Interviewer: The target is a DUF4939 domain-containing protein from Elapidae: NEGGGRVSKLALPPAPPVRKSPVSMPEKFSGQMDKFPAFMGQCQLFISLRPEDFPTDRSKVGFMISLLTGQAANSATPLLVQDSPLLNHFQGFLQQMRVIWLHSESFWIKS

The starting nanobody, numbered sequentially rather than by an antibody scheme, is: EVQLVESGGGVVQPGGSLRLSCVASRIISSLDFMAWYRQTPGNQRDWLATIFSGDITIYADSVKGRFTVSRDNAKNTVYLQMNSLRPEDTALYYCRDLERGYWGQGTLVTVSS

The predicted pose of the binder on its target:
Amino acid sequence: NEGGGRVSKLALPPAPPVRKSPVSMPEKFSGQMDKFPAFMGQCQLFISLRPEDFPTDRSKVGFMISLLTGQAANSATPLLVQDSPLLNHFQGFLQQMRVIWLHSESFWIKS
Amino acid sequence: EVQLVESGGGVVQPGGSLRLSCVASRIISSLDFMAWYRQTPGNQRDWLATIFSGDITIYADSVKGRFTVSRDNAKNTVYLQMNSLRPEDTALYYCRDLERGYWGQGTLVTVSS
Repeated sequence: NEGGGRVSKLALPPAPPVRKSPVSMPEKFSGQMDKFPAFMGQCQLFISLRPEDFPTDRSKVGFMISLLTGQAANSATPLLVQDSPLLNHFQGFLQQMRVIWLHSESFWIKS
Repeated sequence: EVQLVESGGGVVQPGGSLRLSCVASRIISSLDFMAWYRQTPGNQRDWLATIFSGDITIYADSVKGRFTVSRDNAKNTVYLQMNSLRPEDTALYYCRDLERGYWGQGTLVTVSS
């Protein structure tokens, strides 16, 4: 019983991570529409492999917003200024990103 | 090998304040994705706050308005300012490098009269 019932003063922190993250940090996204699907996939993969690091939808949304630059960051600024409910609703945030960056790719819809 | 070192813990009365520091070793080249957690005996580790690049911060509801996370890149240090402390804030506090997965060793905060 590693942490329970022992005389440790507090429950010990978990051991160092079993492994380093198996995926690199996603590349920042500046609004280049052809790179948006990869950005979405990289973010979702990174999040899925570390559930304990993303305990809330807000933590997942904050992570993705922190990786935005340029025009993409500008699209997220109103959410932050207004403390939008979308900050707390990960799937809603993803859908808004798709509307902004996939919706603008009319080729994707017609192909 | 220790990559993150927390300090600043101690004993404080309810309503008091403490500022925790987390100094990262030189192998941690950026503090773009850092978080604070706390743990009490026999319980799971509770997330408290995360600071991302661009100084975007988020907080658990239990500490929002009382705790503030910040960063000083020149000193390779992340801080947790804890105000209006309560007995339920008594815990071992950890920082974590979310990019690389490292944990600190923890600093003890005791809030008691």

Designer: All structures and effects on binding here are a model's predictions, with no assay behind them.

Interviewer: The first candidate is F52→L in the binder's CDR2, where phenylalanine rests against the target's helical G62, F63 and S66. Does it weaken or strengthen the modelled association?

Designer: It is predicted to weaken it, so the starting design remains the incumbent. No reliable binding arrangement emerges. Leucine may cover that helix less well than a flat ring does.

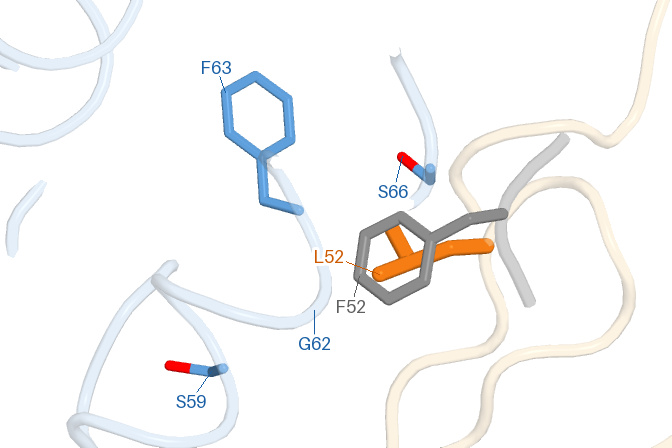
F52→L is shown near target G62, F63 and S66, with the old side chain gray, the new one orange and target residues blue. Throughout, dashed lines are the polar contacts of just the one model drawn; some don't hold up in repeat predictions, and the text doesn't count them.

Interviewer: In CDR3, L98 lies against target D53. Would L98→I be expected to raise or lower binding?

Designer: Raise it, most likely, and this becomes the incumbent. Isoleucine keeps target D53 and adds F46, while the binder shifts and its F33 leaves target F54. Branching nearer the backbone may give this nonpolar side chain a better fit.

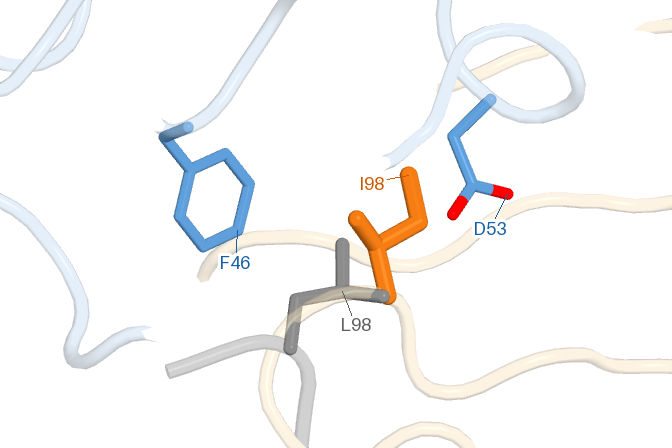
L98→I is shown beside target F46 and D53.

Interviewer: With I98 in place, binder F52 still touches target G62, F63 and S66. Tell me whether F52→L gains or loses computed affinity now.

Designer: It loses predicted affinity and is dropped. The binder moves, and leucine reaches target G62 and S66 but misses F63. Losing that contact between aromatic residues is a plausible cost.

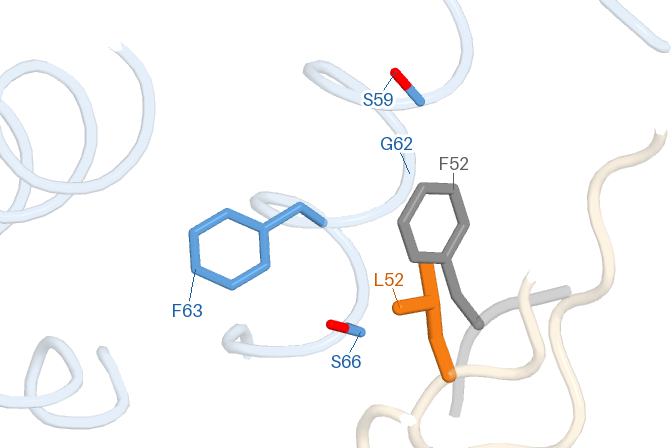
F52→L is shown with target S59, G62, F63 and S66.

Interviewer: S53→H replaces a CDR2 serine that sits against target S66. My colleague predicts that it binds more poorly than the incumbent. Do you agree?

Designer: No, modelled binding is comparable, and the incumbent stays. Histidine only grazes target K28 and S66. As the binder shifts, its Y102 meets target V18 and its I98 leaves target F46, changes that may offset each other.

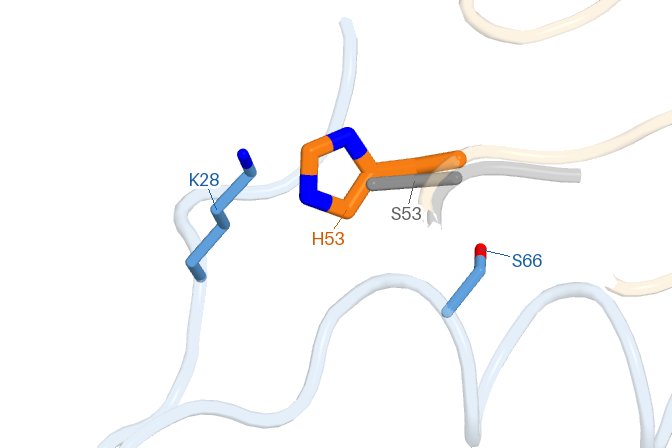
S53→H is shown near target K28 and S66.

Interviewer: Next is S53→G + R96→V + G101→I. Binder S53 touches target S66; in CDR3, R96 forms salt bridges with target E52 and D53, while G101 has no steady partner. Is this expected to improve binding?

Designer: No, predicted binding is much worse, with no dependable complex, so the swaps are discarded. Valine cannot pair with those acidic residues, which is a likely cost, though the three effects cannot be separated.

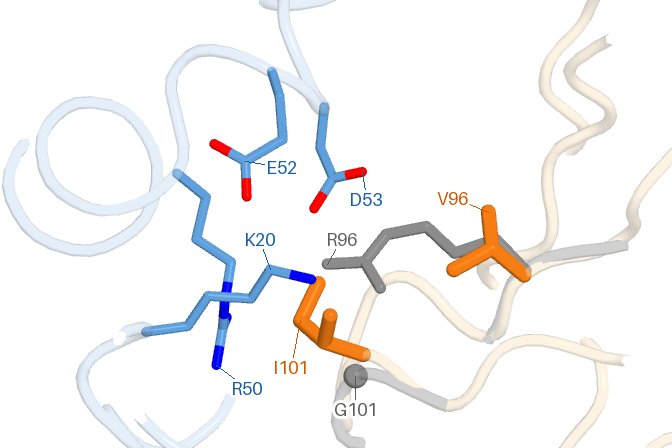
R96→V and G101→I are laid onto the earlier design's pose near target R50, E52 and D53.

Interviewer: Binder F33, in CDR1, touches target M25, F63 and L67. Binder F52 covers target G62, F63 and S66, and CDR3's E99 meets target M25. Does F33→T + F52→W + E99→G weaken or strengthen the computed association?

Designer: It weakens it greatly in the prediction, and the incumbent stands. The binder finds no convincing placement. Shrinking two side chains may uncover target M25, and tryptophan may crowd the helix, but no single swap can be blamed.

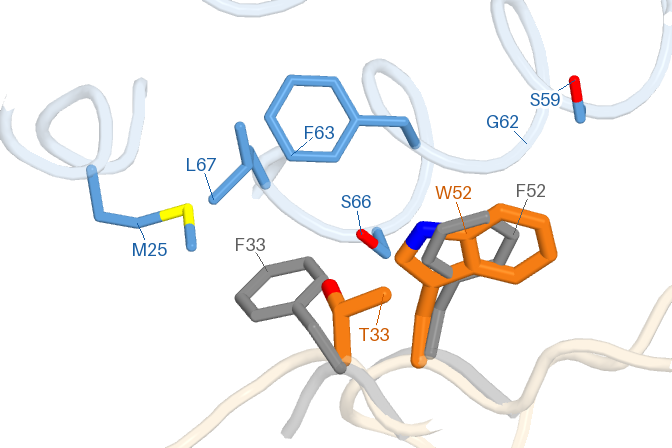
F52→W and F33→T are laid onto the earlier design's pose near target M25, F63, S66 and L67.

Interviewer: F33→Q + F52→V + R96→K replaces both binder rings touching target F63, plus the arginine paired with target E52 and D53. Is that predicted to raise or lower binding?

Designer: Lower it sharply, most likely, so none is kept. There is no trustworthy structure to inspect. Lysine preserves the charge, which suggests that charge alone cannot make up for losing the rings, arginine's geometry, or both.

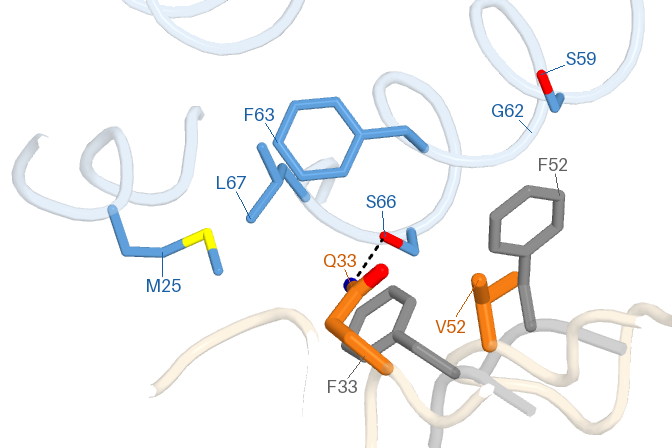
F33→Q and F52→V are shown with target M25, G62, F63 and L67.

Interviewer: S30 in CDR1 has no lasting contact with the target. Does S30→N gain or lose predicted affinity?

Designer: Neither; computed affinity is about the same, and serine stays. Asparagine also finds no partner, which probably explains the result. The binder shifts and its I98 again leaves target F46, so that contact appears dispensable.

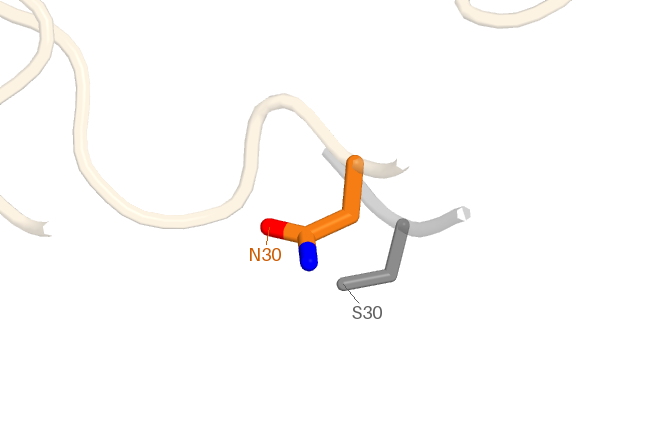
S30→N is shown with no target residue close enough to draw.

Interviewer: Consider L31→I + F52→L + S53→L. CDR1's L31 has no steady contact, binder F52 meets target G62, F63 and S66, and binder S53 also meets S66. My colleague expects poorer binding. What is your opinion?

Designer: It is predicted to bind more strongly, and all three swaps join I98 in the incumbent. Binder I31 has no steady partner, L52 touches target G62 and F63, and L53 brushes target K28 and S66. The pose shifts, and binder R96 loses its packing against target D53.

These contacts do not explain the gain. Since F52→L alone is unfavorable twice, its companions apparently compensate for it or change how it fits.

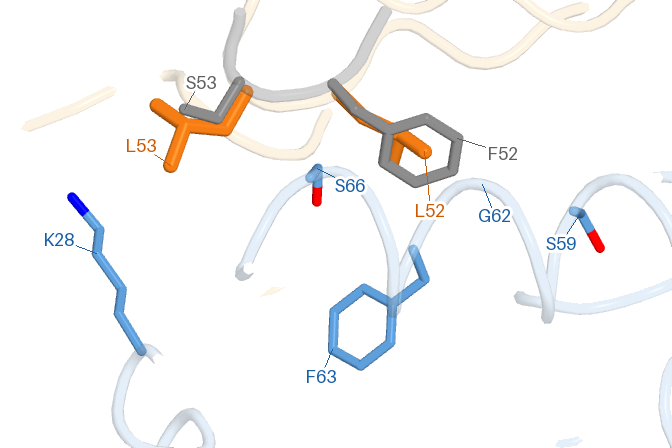
F52→L and S53→L are shown near target K28, G62, F63 and S66.

Interviewer: Binder I98 now contacts target F46 and D53, and its backbone hydrogen-bonds to target R50. Does I98→D improve modelled binding?

Designer: No, it makes predicted binding far worse, so isoleucine stays. No credible complex forms. Aspartate removes nonpolar surface and would put a negative charge beside target D53, probably causing repulsion.

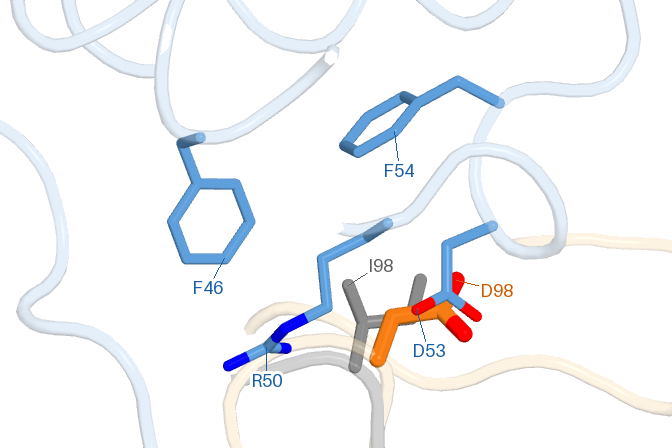
I98→D is laid onto the earlier design's pose near target F46, R50 and D53.

Interviewer: Binder L53 only skims target K28 and S66. Does L53→F weaken or strengthen the predicted association?

Designer: It weakens the modelled association greatly, and leucine is retained. Phenylalanine skims the same residues, while the binder shifts and its W103 picks up target P16. The contacts offer no clear reason for so large a loss.

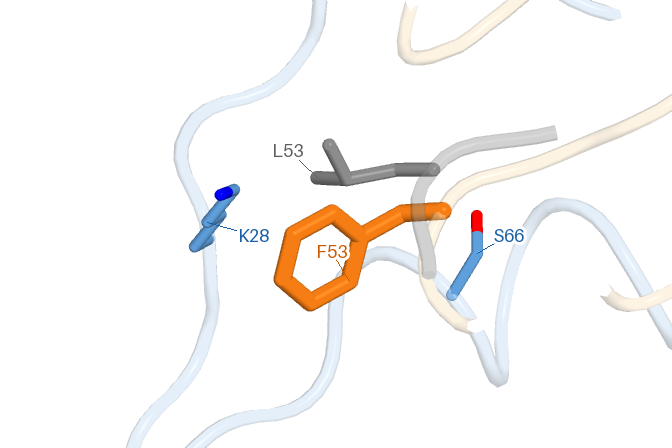
L53→F is shown beside target K28 and S66.

Interviewer: Return to binder I98, with its side chain against target F46 and D53 and its backbone bonded to R50. Would I98→R be expected to raise or lower binding?

Designer: Most likely lower it, by a lot, so the incumbent holds. The model cannot place this candidate reliably. Although arginine could in principle pair with target D53, both charges fare badly here, suggesting a need for a compact nonpolar residue.

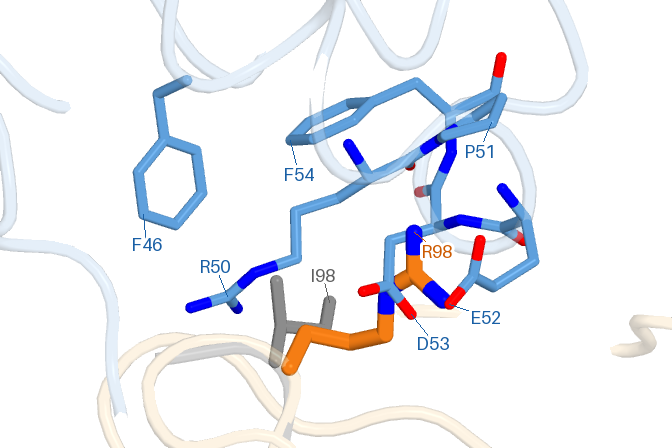
I98→R is laid onto the earlier design's pose near target F46, R50, E52 and D53.

Interviewer: Binder F33 currently leans on target M25 and F63. Tell me whether F33→W gains or loses computed affinity.

Designer: It loses affinity in the prediction and is set aside. Tryptophan keeps both contacts, adds target L67 and hydrogen-bonds to S66. The binder also moves, so accommodating the larger ring may cost more than those additions return.

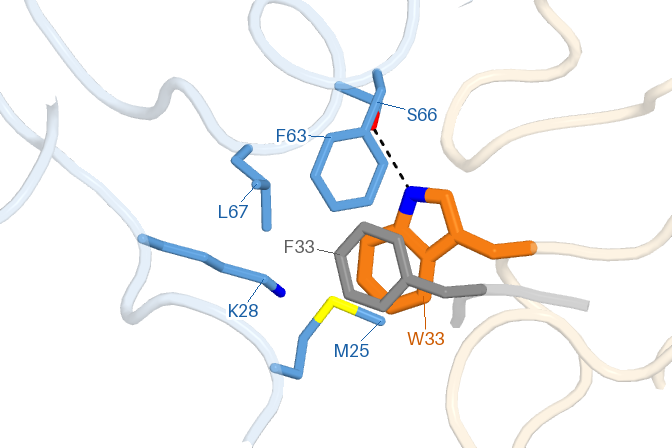
F33→W is shown among target M25, F63, S66 and L67.

Interviewer: In CDR2, I58 nestles against the target's helical R58 and S59. My colleague expects I58→W to bind more poorly. Is that true?

Designer: Yes, the prediction agrees, by a wide margin, and isoleucine remains. No well-defined binding arrangement appears. Tryptophan may simply be too bulky to sit against this part of the helix.

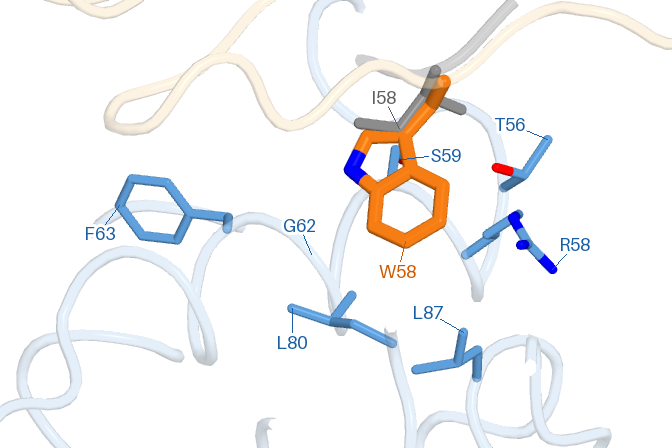
I58→W is shown near target T56, R58, S59 and G62.

Interviewer: Binder E99 rests against target M25. Is E99→M predicted to improve binding?

Designer: No, computed binding is much worse, so glutamate stays. Methionine still touches target M25 in a shifted pose, leaving the loss unexplained by contacts. A nonpolar neighbor evidently does not guarantee that a nonpolar replacement will help.

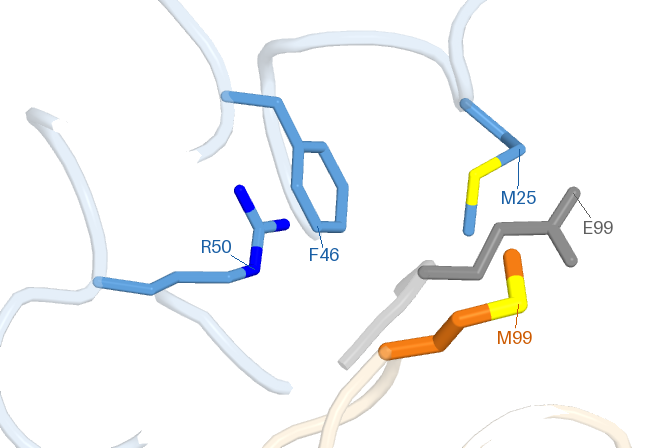
E99→M is shown with target M25, F46 and R50.

Interviewer: Binder L52 sits against target G62 and F63. Does L52→Y weaken or strengthen the modelled association?

Designer: It is predicted to strengthen it, and this becomes the incumbent. Tyrosine spans target S59, G62, F63 and S66 and hydrogen-bonds to the backbone of S59. The binder shifts, and its F33 regains target L67. Because target G62 has no side chain, it probably leaves room for a ring to lie along the helix, with the hydroxyl as an anchor.

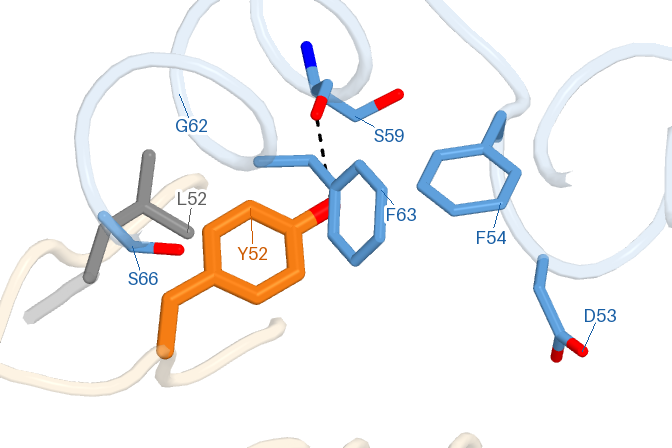
L52→Y is shown beside target S59, G62, F63 and S66.

Interviewer: Y52→A + E99→D + R100→S changes that tyrosine on the helix, the glutamate touching target M25, and a CDR3 arginine that grazes target R19. Would it be expected to raise or lower binding?

Designer: Lower it steeply, most likely, and the incumbent is unchanged. No reliable complex is found. Alanine removes both the ring and its hydrogen bond, a plausible cause, but the two CDR3 swaps may contribute.

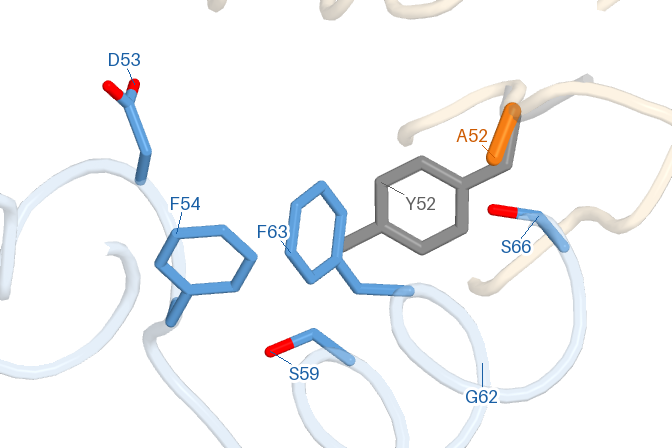
Y52→A is laid onto the earlier design's pose near target S59, G62, F63 and S66.

Interviewer: Which design comes out best overall?

Designer: The one carrying L31→I + F52→Y + S53→L + L98→I, predicted to bind far better than the start, with a confidently modelled interface: EVQLVESGGGVVQPGGSLRLSCVASRIISSIDFMAWYRQTPGNQRDWLATIYLGDITIYADSVKGRFTVSRDNAKNTVYLQMNSLRPEDTALYYCRDIERGYWGQGTLVTVSS

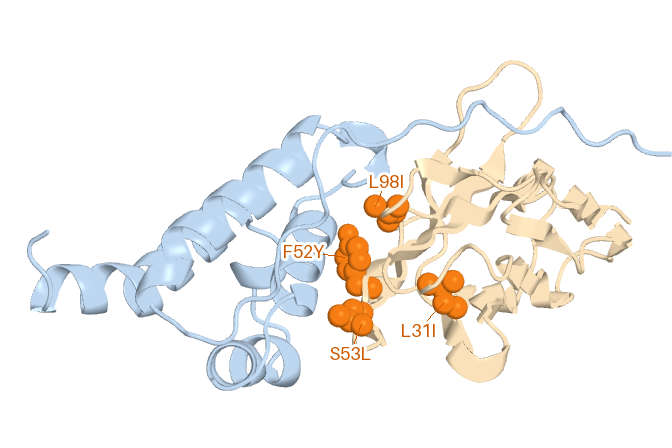
The whole final complex shows the target in pale blue and the binder in pale orange, with side chains that differ from the start as orange spheres.

Interviewer: What does this target want from a binder?

Designer: The predictions favor two single aromatic rings around target F63: binder F33, which also reaches target M25 and L67, and binder Y52, bonded to the backbone of target S59. Binder I56 adds nonpolar contact with target I65 and S66, as binder I58 does with target R58 and S59.

At the target's acidic E52 and D53, they favor salt bridges from binder R96, with compact, nonpolar I98 alongside, although R96 is never swapped alone. The binder's framework Y37 hydrogen-bonds there too, its W47 meets target P55 and its Y102 meets target V18, all untested by swaps. Binder E99 is best kept beside target M25.

On the binder, the predictions argue against either charge at 98, tryptophan at 33 or 58, phenylalanine at 53 and methionine at 99. Shape appears to matter more than bulk, since a larger side chain can add contacts and still lower predicted affinity.